Biochemist: The target is a fused MFS/spermidine synthase from Actinomycetes: MARSSSSRDISFETDFSSARIRWDGPRATLFLDGVESSAVDTSDPTYLEFEYMQHMSVIAHSWLGTLRRFRALHVGGAACALACAWSRQYPQSRHVAVEIDGTLAARVRQYFPIPKAPQVKIRVGDGRVVLESTREGTFDVIVRDAFAAGVTPGHLRTVEFARQVRRVLSPSGVCLVNCAHGGPANARQDVAALQEVFPFVATIQDPKVGRGGRRGNVVAVACADSVVDADNIDRALRMLALPARITRPTELKRWVAGCPPLMDEQVGYPASP

The starting minibinder is: MSSEEEREIERLRRIFERIRGFSLGDQLFILNQQLHRVERSGLSESTKRKLQRLLREEMERVEREMERERR

Predicted structure:
Amino acid sequence: MARSSSSRDISFETDFSSARIRWDGPRATLFLDGVESSAVDTSDPTYLEFEYMQHMSVIAHSWLGTLRRFRALHVGGAACALACAWSRQYPQSRHVAVEIDGTLAARVRQYFPIPKAPQVKIRVGDGRVVLESTREGTFDVIVRDAFAAGVTPGHLRTVEFARQVRRVLSPSGVCLVNCAHGGPANARQDVAALQEVFPFVATIQDPKVGRGGRRGNVVAVACADSVVDADNIDRALRMLALPARITRPTELKRWVAGCPPLMDEQVGYPASP
Amino acid sequence: MSSEEEREIERLRRIFERIRGFSLGDQLFILNQQLHRVERSGLSESTKRKLQRLLREEMERVEREMERERR
Repeated sequence: MARSSSSRDISFETDFSSARIRWDGPRATLFLDGVESSAVDTSDPTYLEFEYMQHMSVIAHSWLGTLRRFRALHVGGAACALACAWSRQYPQSRHVAVEIDGTLAARVRQYFPIPKAPQVKIRVGDGRVVLESTREGTFDVIVRDAFAAGVTPGHLRTVEFARQVRRVLSPSGVCLVNCAHGGPANARQDVAALQEVFPFVATIQDPKVGRGGRRGNVVAVACADSVVDADNIDRALRMLALPARITRPTELKRWVAGCPPLMDEQVGYPASP
Repeated sequence: MSSEEEREIERLRRIFERIRGFSLGDQLFILNQQLHRVERSGLSESTKRKLQRLLREEMERVEREMERERR
């Protein structure tokens, strides 16, 4: 029994993309330039359809342990799916989402059940600039889930970016990074930049991604030593409907294989006047 | 009681036992993912209702434990 998928779709132009929202019952999927970028179940926003968001959530739940209060900065994340899910599970959590695309930022509240400020605040701006203007220790979780025109902007992938993330994180805080990998994308660069700054870096990744042209996501976690329990994370990842495994720091260094990290100068940041 | 139903109940009970040592947040997250898996499955409606009831009961147990920790 087929439904007409196009009869309920909403399309609009954003500052950087052509956006389309498709509904399948209570589930809404946001496409940016034809690519699935976010999905929210409006009947249960705590359900996360995208695997990388599930991976990030397992890390966050494991990291929190018995705590219920935390402050999160989301750089990107389109429809705020993670903020929607986490704020509902943890009502005492507070979220700031930074979105460079002002038109997209204005429209996502119309279609997705994003909690109102102060629980979830949406700021229009560049995630790097927001971090630079943020006091040290302000956030307990920083998520990078940023794409513009299908790629993560270079100035959000550098060692200098990672240093700003480390500075803004509380001492026991965690950074979660969604990296594209395979084809033209090289997540080794993202991991290398994190390894320059953080004593603990681990990933959740499919070893087949990046081989034979296969594309996918690599999720990285970066933090101080003893902030996360990799064994606990790994056990929980194995219980997902599509099970996953953690790649621990020693194996990850071998996988990076000395790939040099990106620096601001290589990506032209700051941009010339 | 079908053998399909028996296998699925056994599968869920094993999941409940295996996750008991995780953080309560992970327990609740994993259970909710299972609830949506069951909802979207090709299982019979009778089997779905039984599995959903088991999952909701376990989720309620976890939620009560989380509420006690909030105090």

How does it sit?

Structural biologist: Its second helix lies along the target, with F29 against target L48, Q54, S57, V58, H61 and L240. Its first helix and the following loop cover target M239, while its third helix reaches target R68. The structures and effects we discuss all come from computation, and none has been checked experimentally.

Biochemist: Does Q33T undermine what the starting design does well?

Structural biologist: Yes, it is predicted to undermine binding. Glutamine rests against target Y47 and Q54, whereas the shorter threonine only grazes Q54, L240 and A241. Binder E69 also loses its salt bridge to target R68. In this background, threonine seems to find nothing that compensates.

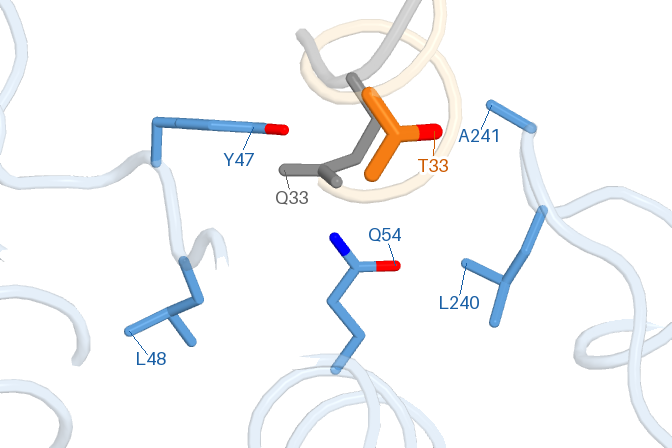
Q33T near target Y47, Q54 and A241, with the old side chain gray, the new one orange and target residues blue. These views use one predicted model apiece and draw its polar contacts as dashes; the text counts only contacts that most of the models share.

Biochemist: Characterise the effect of N32K.

Structural biologist: Strongly unfavourable, as modelled. Asparagine hydrogen-bonds to target D44 and T46; lysine keeps the T46 bond and forms a salt bridge with D44. That looks complementary, so the contacts don't explain the drop.

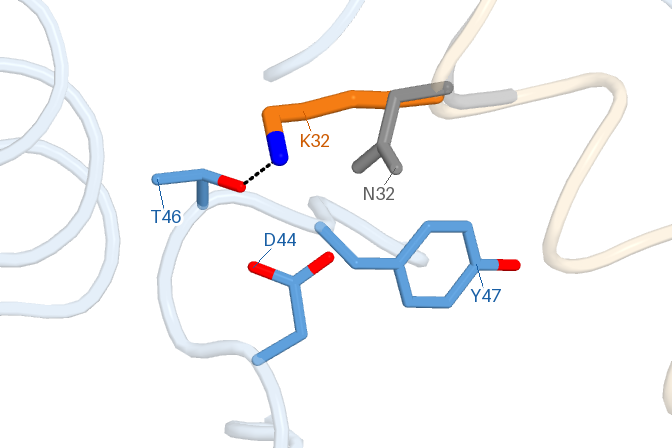
N32K beside target D44, T46 and Y47.

Biochemist: Briefly, what is the expected effect of E69R?

Structural biologist: It is expected to diminish binding. Glutamate pairs with target R68, while arginine merely brushes target T66. Replacing an attraction with like charges probably accounts for the loss.

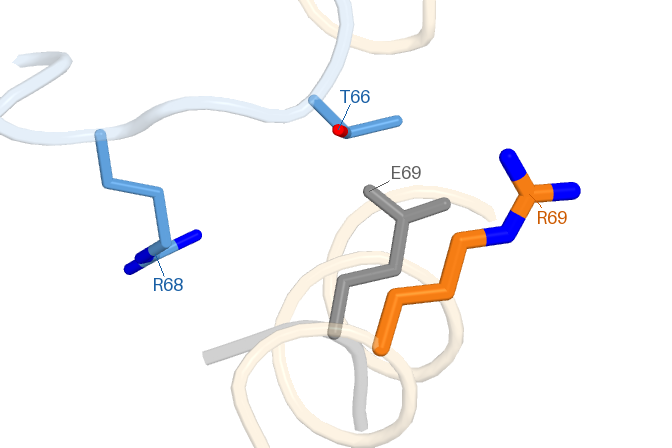
E69R with target T66 and R68.

Biochemist: Is binding worse or better with R14Y, N32K and Q34H together?

Structural biologist: Better, by prediction, and this mutant becomes the parent sequence. Y14 meets target M239, where arginine had no steady contact. H34 turns a glancing touch into a hydrogen bond with the M239 backbone and leans on target A241. K32 again pairs with target D44. Since N32K alone fares badly, the other swaps presumably offset or accommodate it, but neither can be singled out.

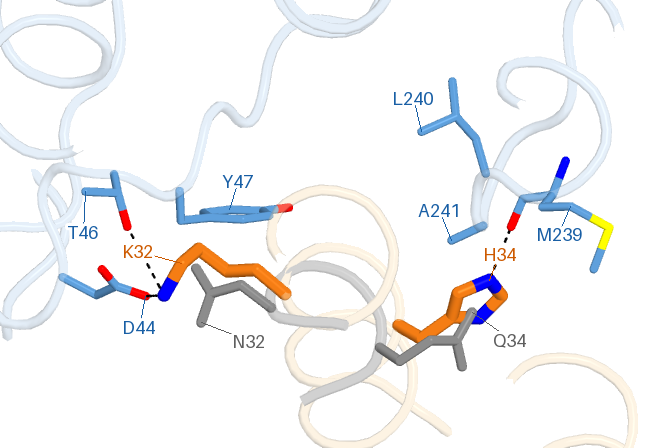
N32K and Q34H among target D44, T46, M239 and A241.

Biochemist: Hypothetically, would R18Q, F22Y and K32E make this binder worse or better?

Structural biologist: Much worse in the model, and the pose shifts. Q18 still touches target M239, and Y22 adds a hydrogen bond to target R235's backbone. E32, however, gives up lysine's contacts with target D44, T46 and Y47. Repulsion from D44 is plausible, though that swap isn't isolated.

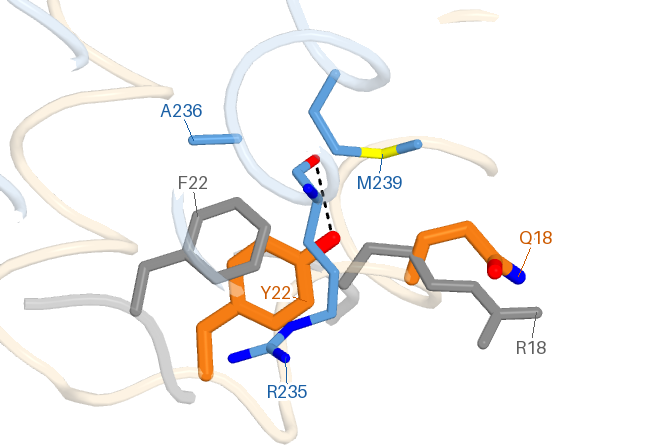
F22Y and R18Q near target R235, A236 and M239.

Biochemist: Rate F22Y on its own.

Structural biologist: Most likely neutral for predicted binding, so it isn't kept. Either ring lies against target R235, A236 and M239, and the added bond to the R235 backbone brings no evident benefit. This suggests the previous mutant's loss involves its other swaps.

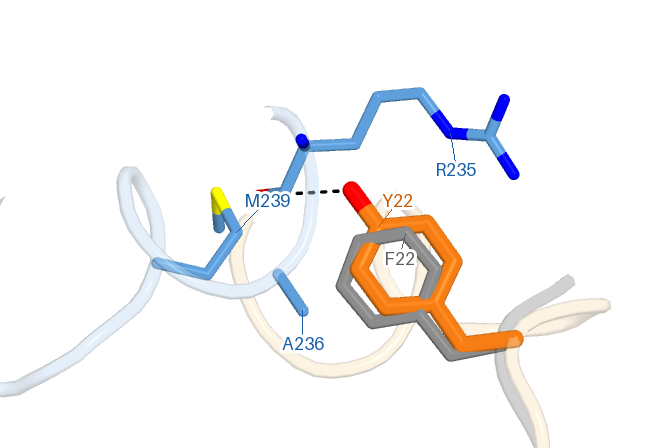
F22Y against target R235, A236 and M239.

Biochemist: Do F29Y, K32Y and R70D undermine the parent sequence?

Structural biologist: Yes, predicted binding falls sharply. Y29 loses phenylalanine's contacts with target L48, Q54 and L240. Y32 hydrogen-bonds to target D44 and T46 but cannot form the salt bridge, and D70 loses only faint contacts. Poorer ring packing and the missing charge pair could both contribute.

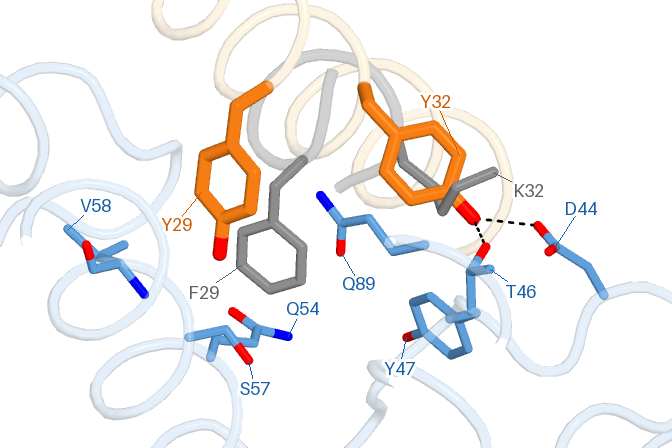
F29Y and K32Y with target D44, T46, Q54 and V58.

Biochemist: How would you characterise R37F?

Structural biologist: Neutral: computed binding is about the same, and arginine stays. Both side chains touch target A241. Phenylalanine also reaches target L242, but binder Y14 loses target M239, so the changes may cancel.

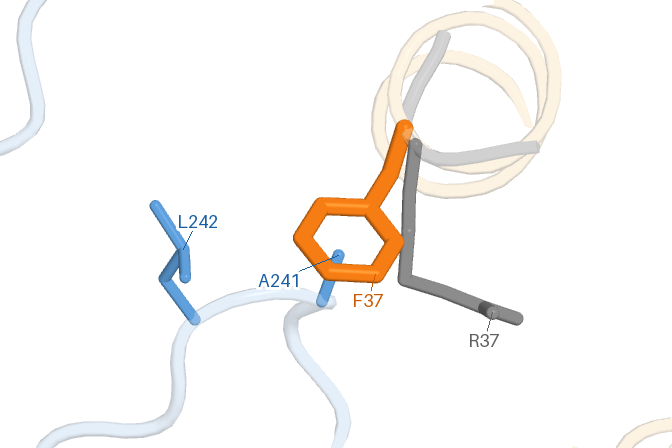
R37F beside target A241 and L242.

Biochemist: In short, what should I expect from D26Y?

Structural biologist: Essentially no predicted effect, so aspartate stays. It hydrogen-bonds to target S62 and touches H61. Tyrosine trades the S62 bonds for packing against target V58 and A236 and a bond to A236's backbone, while binder F29 loses target L48 and V58. It looks like an even exchange.

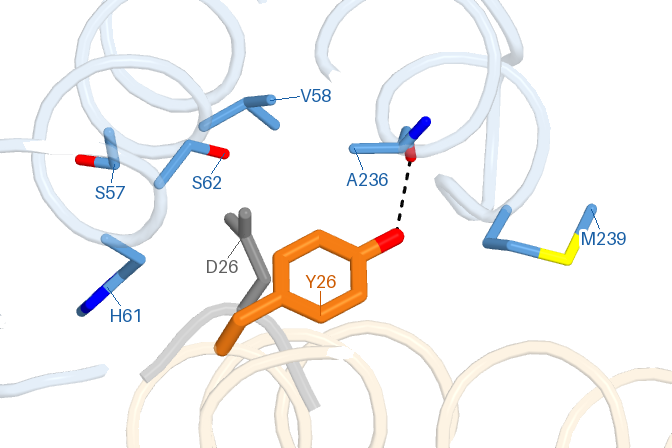
D26Y among target V58, H61, S62 and A236.

Biochemist: Is binding worse or better with F22T, F29Y and E69I?

Structural biologist: Far worse, the prediction says. The small T22 no longer reaches target M239, Y29 loses target L48, and position 69 has no steady contact before or after. Either aromatic position could be responsible.

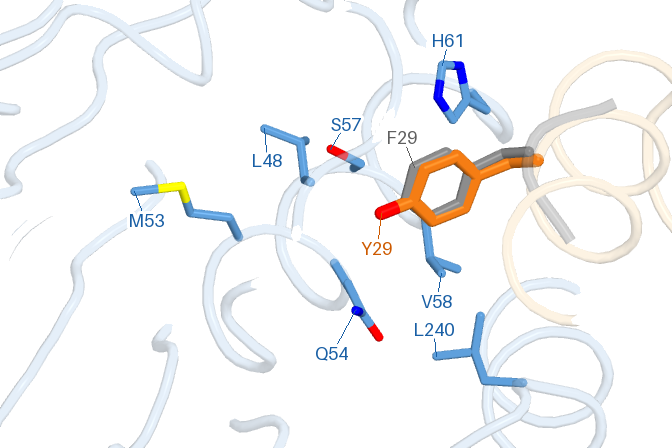
F29Y surrounded by target L48, Q54, V58, H61 and L240.

Biochemist: Suppose R18F, I19A and R70M come together. Worse or better?

Structural biologist: Far worse, as computed. The binder can't be placed reliably, so its new contacts are unknown. In the parent sequence, R18 and I19 both lie against target M239, while R70 only skims the target. Trimming isoleucine to alanine may remove hydrophobic support, but that is conjecture.

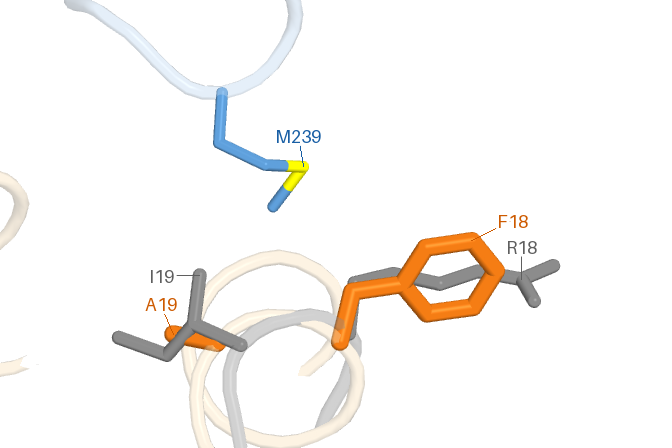
R18F and I19A with target M239.

Biochemist: Rate R18E as a modification.

Structural biologist: Most likely beneficial, according to the model, and it joins the parent sequence. Glutamate touches target M239 just as arginine does, so the contacts offer no explanation. A longer-range effect of reversing the charge is possible.

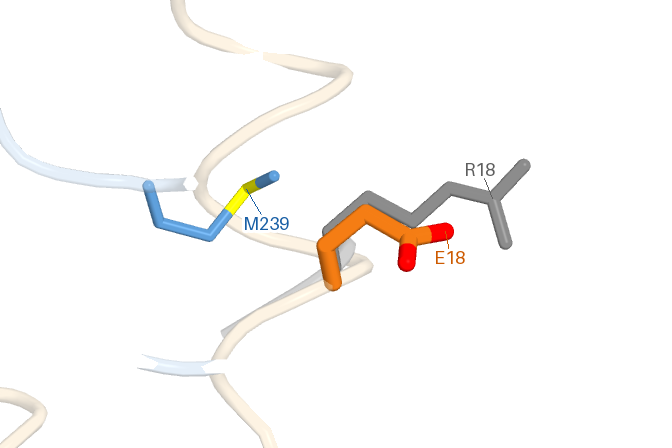
R18E next to target M239.

Biochemist: Does G25R undermine what the parent sequence does well?

Structural biologist: Yes, severely, in the prediction. Glycine's backbone hydrogen-bonds to target Q89. Arginine instead bonds to Q89's backbone and presses against target H61 and Y90. Despite those new contacts, its bulk may hinder the close approach that glycine allows.

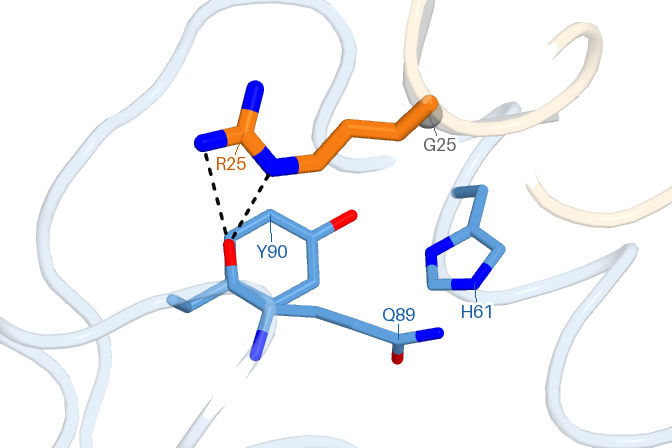
G25R near target H61, Q89 and Y90.

Biochemist: Characterise the combination of F22Y, F29Y and H36M.

Structural biologist: Very unfavourable for modelled binding. Y29 bonds to target Q54's backbone but loses L48 and H61. Y22 loses target A236, and M36 keeps target Y47 without histidine's hydrogen bond to D44. F22Y alone is neutral in the earlier background, so suspicion falls on the other swaps.

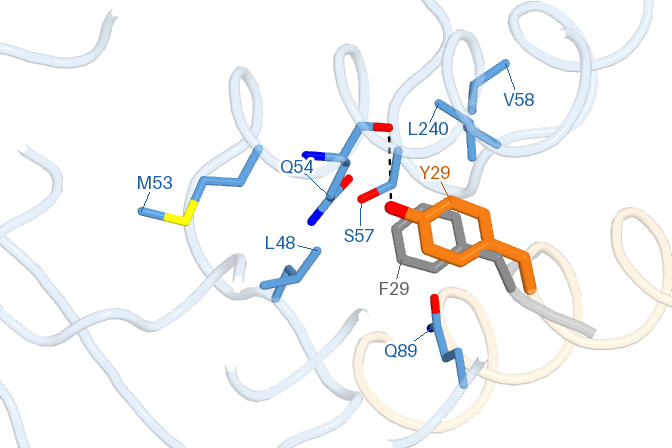
F29Y with target L48, Q54, S57, V58 and L240.

Biochemist: What is the short answer for Q33T on the current parent sequence?

Structural biologist: It is expected to enhance binding, and it is kept. Threonine gives up glutamine's contacts with target Y47 and Q54, but now hydrogen-bonds to target A241's backbone. Neighbouring binder H34 also engages that stretch and may help position it, which could explain why the same swap hurts the starting design.

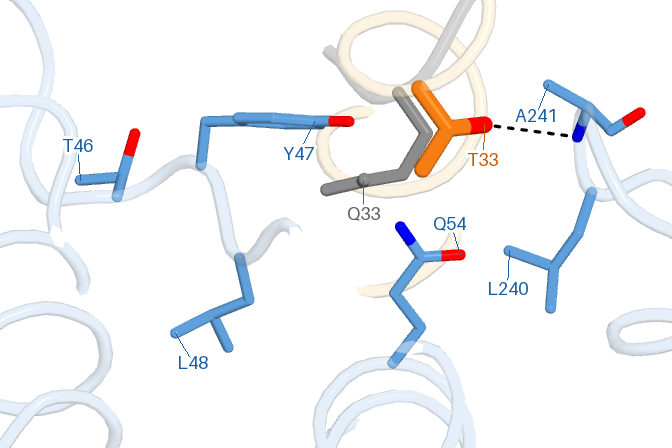
Q33T among target Y47, Q54, L240 and A241.

Biochemist: Which design comes out best overall?

Structural biologist: The one carrying R14Y, R18E, N32K, Q33T and Q34H. It has a confidently modelled interface and is predicted to bind far better than the start: MSSEEEREIERLRYIFEEIRGFSLGDQLFILKTHLHRVERSGLSESTKRKLQRLLREEMERVEREMERERR

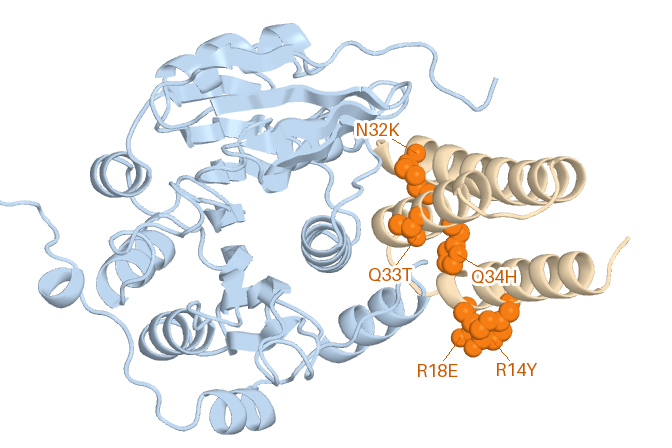
The final complex, with the target pale blue, the binder pale orange and side chains that differ from the start as orange spheres.

Biochemist: So what does this target want from a binder?

Structural biologist: The predictions favour a hydrophobic centre with polar edges. Binder F29 fills the patch around target L48, V58 and L240, while binder Y14, I15, I19, F22 and I30 gather aromatic and aliphatic side chains around target M239. Nearby, glutamate is preferred to arginine at binder position 18.

They also favour hydrogen bonds from binder T33 and H34 to the target backbone at A241 and M239, with binder K32 facing target D44. Context matters, because T33 and K32 each lower predicted binding when placed alone in the starting design. Tyrosine is tolerated at binder position 22 or 26, as is phenylalanine at 37, without clear gain.

The predictions argue against arginine in place of binder G25 or E69. More tentatively, because these swaps appear only in combinations, they discourage shrinking binder I19 or F22, putting an acid opposite target D44, and adding a hydroxyl to binder F29, where every tyrosine mutant fares far worse.